The target is a bacterial ABM domain-containing protein.

Target sequence: MFVVLYRWSLIHGAEESFVSAWQEVTKYFLDNFDSLGSRLHKGDDGIWYAYAQWKSAEQRNFAAENSPDLEDVFKQMRNATKERYSEIVLDIHSDLLKRGNLD

Starting minibinder sequence: SEEEEEEEEKKAAVKLFVAMKKMIREKIKKTKDKGKLKKIEKLKEKLDALLAPLYEDQEAAAEILAKLKKLKKKLKKQ

Here is the predicted structure of the unmutated complex.
Amino acid sequence: MFVVLYRWSLIHGAEESFVSAWQEVTKYFLDNFDSLGSRLHKGDDGIWYAYAQWKSAEQRNFAAENSPDLEDVFKQMRNATKERYSEIVLDIHSDLLKRGNLD
Amino acid sequence: SEEEEEEEEKKAAVKLFVAMKKMIREKIKKTKDKGKLKKIEKLKEKLDALLAPLYEDQEAAAEILAKLKKLKKKLKKQ
């Protein structure tokens, strides 16, 4: 299990563009590279966070490095981003989340 | 060089793998015959099993590419 937290500050007014591109990248990884999924969050500190799970770091790195179909989508994400902060690798120490529907 | 050929074959294998994943998704949407769907699902299982060898470097890229091309021929018959 590889768990990672991504963090960005976005260019003002580019939020919809970022979210659209992020969704396309995330679905592509789900459909083609066995991603375990991701959730995008707008923090109340103004920073955007994506929690992502993969079977391994090797698999995440391989997907990220071998997706030429996503070139324009990655560019759209970069163009909407003011700053991309260092990723944080997480170990699941305890998991007590309930499964439920999100509105 | 041998390293350059391996890397180019790996890039070709990944490209074919992704294209075949898309093909399978499209064929599953279009296929109503339960017998054909079972055959397509078996091919999907074989395709999915090639993902780990690709990123773990367990096999030579040329061998994986050959397996993918063989699966592609079988998939086109469905």
């Amino acid at each position: 299990m590889f768990v990672v937290l991504y963090r960005w500050s976005l260019i003002h007014g580019a939020e919809e563009s970022f979210v659209s591109a992020w969704q396309e990248v995330t679905k592509y990884f789900l459909d083609n590279f066995d991603s375990l999924g991701s959730r995008l969050h707008k923090g109340d500190d103004g920073i955007w966070y994506a929690y992502a799970q993969w079977k391994s770091a090797e698999q995440r790195n391989f997907a990220a490095e071998n997706s030429p179909d996503l070139e324009d989508v990655f560019k759209q994400m970069r163009n909407a981003t003011k700053e991309r902060y260092s990723e944080i690798v997480l170990d699941i120490h305890s998991d007590l989340l309930k499964r439920g529907n999100l509105d | 060089s041998e390293e350059e050929e391996e890397e180019e074959e790996k890039k070709a294998a990944v490209k074919l793998f992704v294209a075949m994943k898309k093909m399978i998704r499209e064929k599953i949407k279009k296929t109503k015959d339960k017998g054909k769907l079972k055959k397509i699902e078996k091919l999907k299982e074989k395709l999915d099993a090639l993902l780990a060898p690709l990123y773990e470097d367990q096999e030579a890229a040329a061998e994986i590419l050959a397996k993918l091309k063989k699966l592609k021929k079988k998939l086109k018959k469905q």

Every structure and effect described here comes from computational prediction rather than measurement.

## Variant 1: R25E

The binder mutation R25E sharply reduces predicted binding relative to the starting design, the initial reference. R25, on helix 1, lies against target D31 and hydrogen-bonds to both its backbone and target N32. Glutamate keeps no steady contact. It is shorter, cannot donate these hydrogen bonds and brings negative charge toward an aspartate, all of which probably contribute.

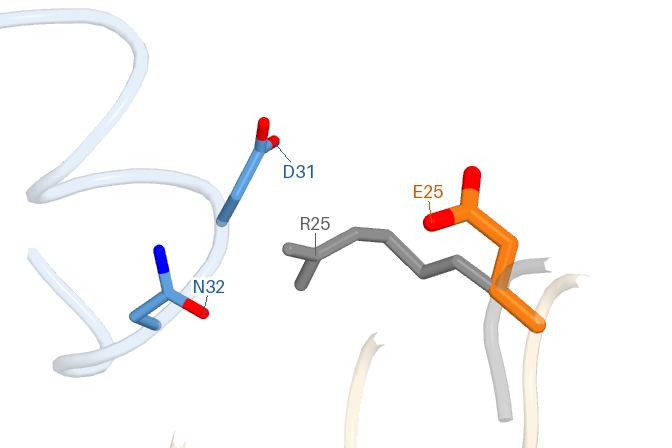
R25E beside target D31 and N32, with the old side chain gray, the new one orange and target residues blue. In every panel, a dashed line is a polar contact in that particular model; the description keeps to bonds found in a majority of the models.

## Variant 2: V18W

With V18W, predicted binding is greatly reduced. V18, also on helix 1, fits against target Y28, N32 and F33, whereas the tryptophan variant cannot be placed reliably. The site appears to suit a compact hydrophobic group and to lack room for an indole.

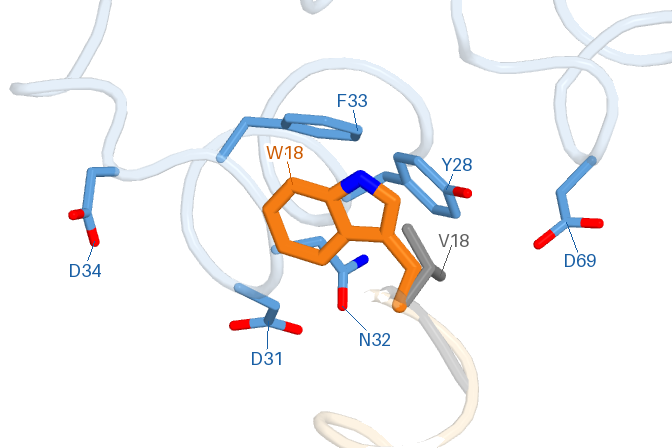
V18W laid onto the reference pose, with target Y28, D31, N32, F33, D34 and D69.

## Variant 3: Y55W

Predicted binding is much reduced by Y55W, on helix 2. The tyrosine rests on target E58, Q59 and F62; tryptophan leaves E58 and reaches F33 and D34, and the binder shifts. Some new contacts form, but binder V18 loses target F33 and binder R25 loses D31. The larger ring seems to be accommodated at the expense of helix 1.

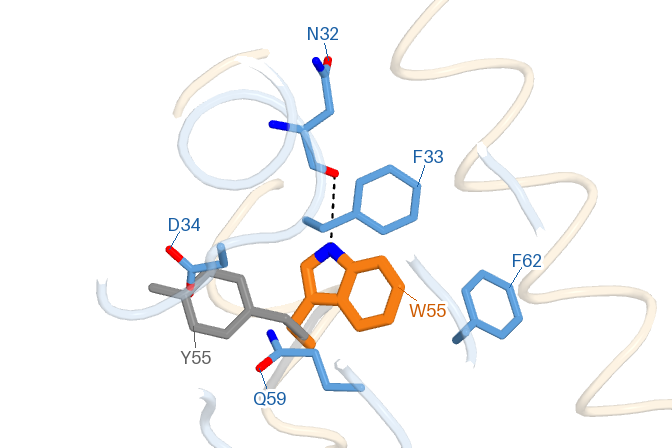
Y55W with the old binder laid onto the new pose, near target N32, F33, D34, Q59 and F62.

## Variant 4: V14L

V14L leaves predicted binding greatly reduced. The valine, on helix 1, touches target F33, F62 and N66, and with leucine no dependable pose emerges. Since both residues are hydrophobic, the likely issue is shape: one extra carbon and different branching may crowd the two aromatic rings.

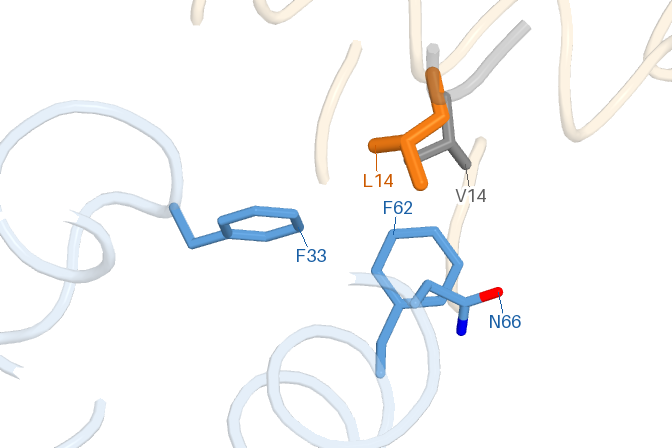
V14L with target F33, F62 and N66.

## Variant 5: F17Y, R25E, Y55F

Together, F17Y, R25E and Y55F reduce predicted binding steeply, and the pose becomes uncertain. Binder F17 only grazes target N32, while Y55F removes a hydroxyl from the ring lying on target E58, Q59 and F62. R25E is very damaging alone, so little can be concluded about the two aromatic substitutions.

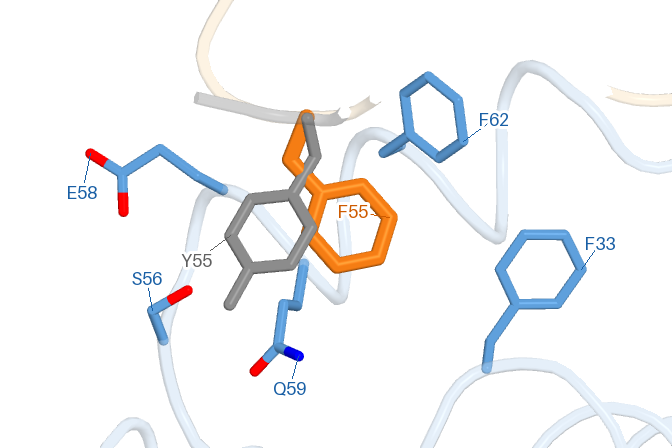
Y55F with target F33, S56, E58, Q59 and F62.

## Variant 6: K21R

K21R improves predicted binding, and this variant becomes the reference. On helix 1, the lysine simply rests against target N32. Arginine keeps that contact, hydrogen-bonds to the N32 backbone and forms a salt bridge with target D34. The charge is the same, so the gain plausibly comes from the longer reach and multiple donors of the guanidinium group.

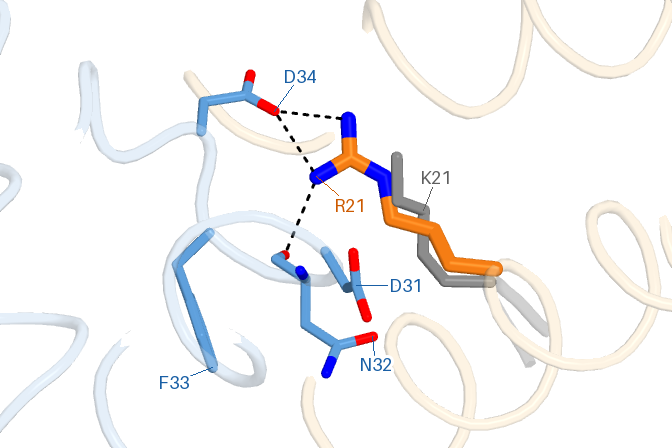
K21R with target D31, N32, F33 and D34.

## Variant 7: Y55I, D57N, E59P

Predicted binding is improved by Y55I, D57N and E59P, and all three carry forward into the new reference. Isoleucine covers the same target residues as tyrosine, E58, Q59 and F62, although binder L54 loses its contact with F62. An aromatic ring is therefore dispensable here.

Binder positions 57 and 59, in the loop after helix 2, make no steady target contact before or after. Removing two negative charges near target E58 may help, as may stiffening the loop with proline, but the gain cannot be assigned to one mutation.

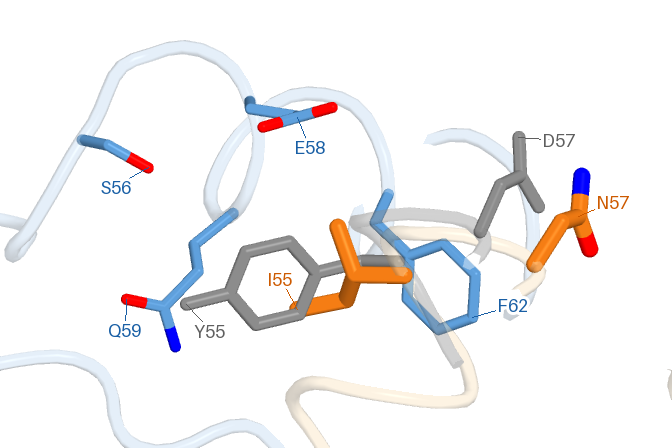
Y55I and D57N with target S56, E58, Q59 and F62.

## Variant 8: F17H, I64V, K72R

With F17H, I64V and K72R, predicted binding is essentially unchanged, and the reference stands. Histidine brushes target N32 as phenylalanine does, and the two helix 3 positions stay off the interface. Binder R21 moves its backbone hydrogen bond from target N32 to D31, apparently an even trade.

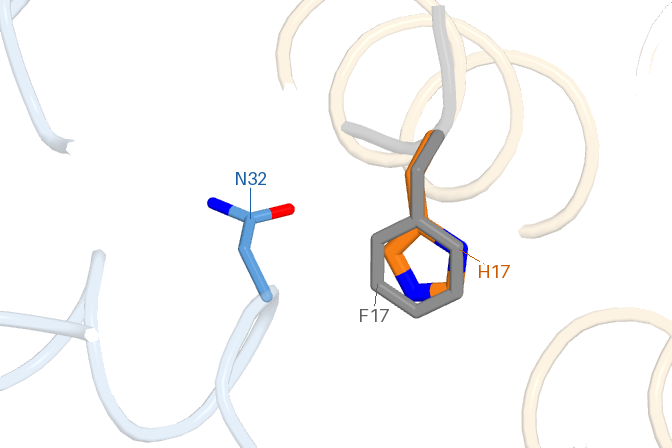
F17H beside target N32.

## Variant 9: A52D

A52D makes no appreciable difference to predicted binding and is not retained. The alanine, on helix 2, has no steady target contact, while aspartate forms a salt bridge with target K55. An ion pair at the edge of an interface may barely repay the cost of displacing water from its charges.

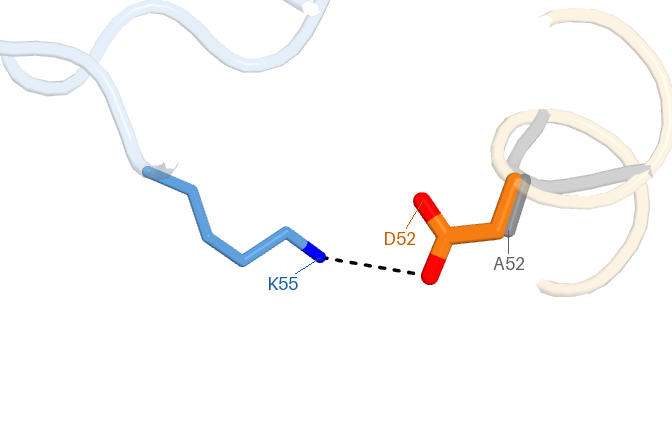
A52D beside target K55.

## Variant 10: L75V

Predicted binding holds steady with L75V, so the reference remains. Neither side chain at this helix 3 position engages the target, and the binder seems to tolerate the smaller one.

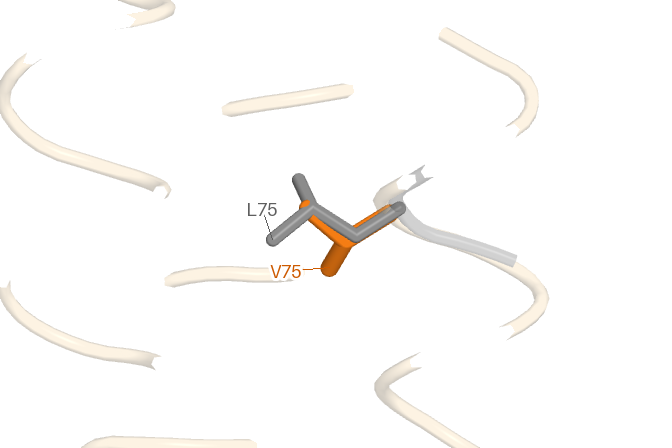
L75V, with no target residue close enough to draw.

## Variant 11: R21F, R25L, I55E

The combination of R21F, R25L and I55E greatly reduces predicted binding, leaving no reliable pose. Hydrophobic side chains replace both arginines that bond to target D31, N32 and D34. Meanwhile, a carboxylate replaces the isoleucine beside target E58 and F62. Each change looks poorly matched to its surroundings, but this variant cannot separate them.

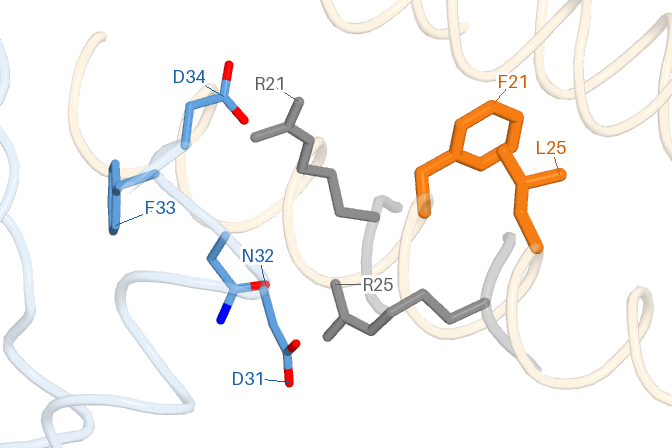
R21F and R25L laid onto the reference pose, with target D31, N32, F33 and D34.

## Variant 12: R21F

On its own, R21F also reduces predicted binding severely. Phenylalanine can supply neither the hydrogen bond to target N32 nor the salt bridge to D34, and the binder finds no convincing placement. This mutation could account for the previous result by itself, leaving the costs of R25L and I55E unknown.

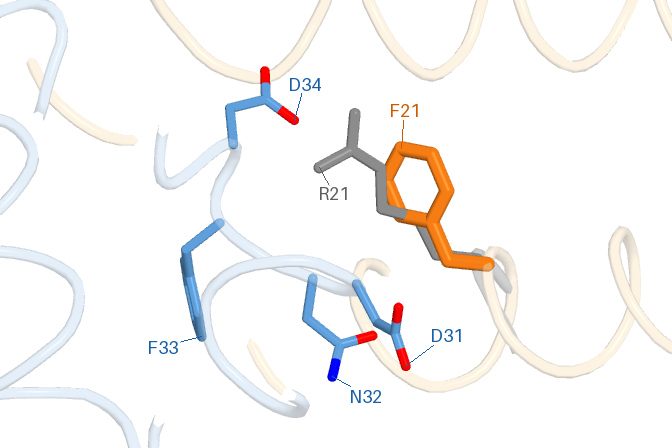
R21F laid onto the reference pose, with target D31, N32, F33 and D34.

## Variant 13: P53V

Predicted binding is strongly reduced by P53V. Neither residue at this helix 2 position makes steady contact with the target, yet the interface rearranges. Binder K10 and V14 gain contacts with target N66, while V14 loses F33, L51 loses D34, and R21 loses its hydrogen bond to the N32 backbone. Proline may shape helix 2 in a way that positions the contact residues, although the contacts do not establish a cause.

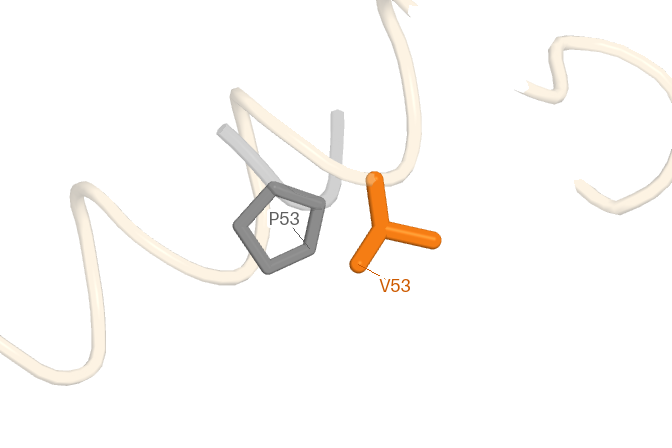
P53V, with no target residue near enough to be shown.

## Variant 14: F17H, K30A, A60K

F17H, K30A and A60K together reduce predicted binding, though less drastically than P53V. H17 still skims target N32, and binder positions 30, on helix 1, and 60, in the loop, stay clear of the target. Binder R21 loses its hydrogen bond to the N32 backbone, this time without the replacement seen in variant 8. That may explain the decline, but the responsible mutation is unclear.

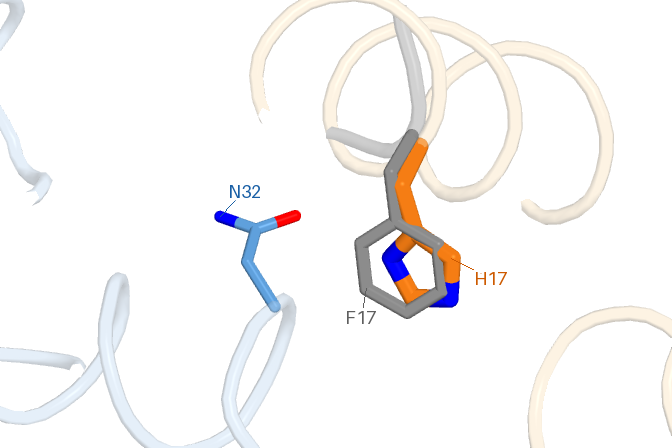
F17H next to target N32.

## Variant 15: K10R, V18A, R21E

With K10R, V18A and R21E, predicted binding is heavily reduced, and the complex has no trustworthy pose. K10R alters a helix 1 side chain lying on target F62, and V18A trims the group that meets Y28, N32 and F33. R21E puts a negative charge where arginine pairs with target D34. Repulsion and lost packing are both plausible, though neither is isolated.

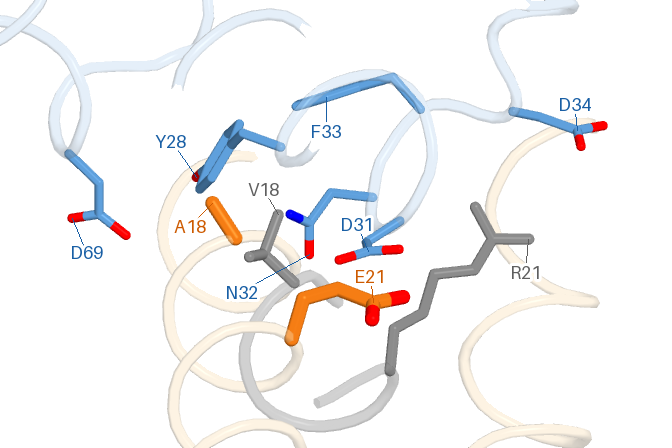
V18A and R21E with target Y28, D31, N32, F33, D34 and D69.

## Variant 16: V14E, R21S, R25M

A large reduction in predicted binding follows V14E, R21S and R25M. E14 touches target F62 but loses F33. S21 hydrogen-bonds to target N32 without the salt bridge to D34, and M25 rests on D31 without either of arginine's hydrogen bonds. The binder shifts, bringing its D48 close to the like-charged target D34. A new salt bridge between binder K22 and target D69 evidently fails to offset these combined changes.

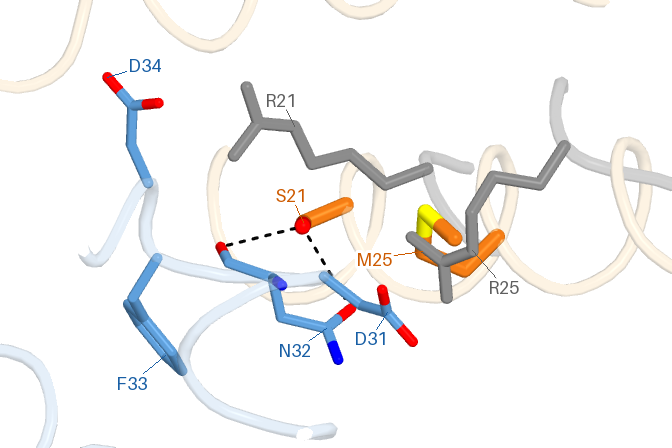
R21S and R25M with target D31, N32, F33 and D34.

## Variant 17: E8A

E8A leaves predicted binding about the same and is not carried forward. This helix 1 position has no steady target contact with either residue. Binder K22 gains a salt bridge to target D69, but as in variant 9, an added ion pair brings no clear benefit.

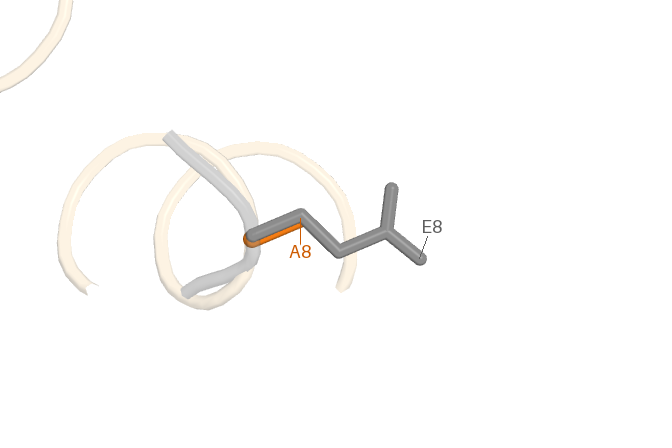
E8A, with no target residue within drawing range.

## The resulting design

The best design is variant 7, which carries K21R, Y55I, D57N and E59P. Its interface is modelled with confidence, and its predicted binding is greatly improved over the start.

Final sequence: SEEEEEEEEKKAAVKLFVAMRKMIREKIKKTKDKGKLKKIEKLKEKLDALLAPLIENQPAAAEILAKLKKLKKKLKKQ

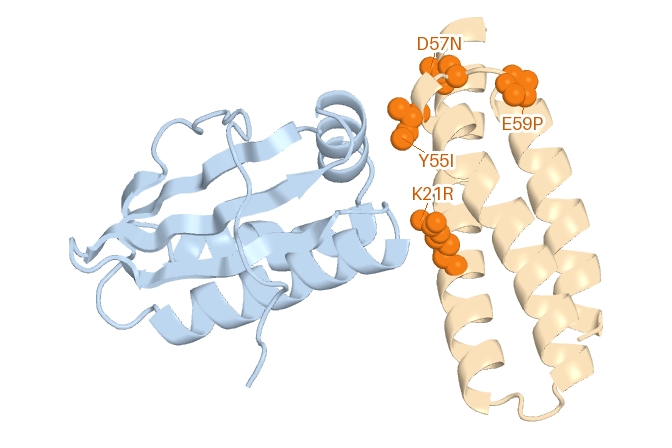
The final complex, with the target pale blue, the binder pale orange and side chains that differ from the start as orange spheres.

## What the target asks of a binder

The predictions favor arginine at binder positions 21 and 25, donating hydrogen bonds to the target's D31–N32 segment, with R21 also pairing with D34. They favor valine at binder positions 14 and 18, fitted against target Y28, F33 and F62. Binder K10, L51 and I55 complete the interface around target F33, D34, E58, Q59 and F62. The best design pairs I55 with N57 and P59 in the loop, and retains P53 despite its lack of direct contact.

The changes to avoid, on these predictions, are larger side chains at binder positions 14 and 18, tryptophan at 55, valine at 53, and acidic or hydrophobic replacements for the two arginines. Extra peripheral salt bridges and the conservative changes tried in helix 3 offer little predicted gain.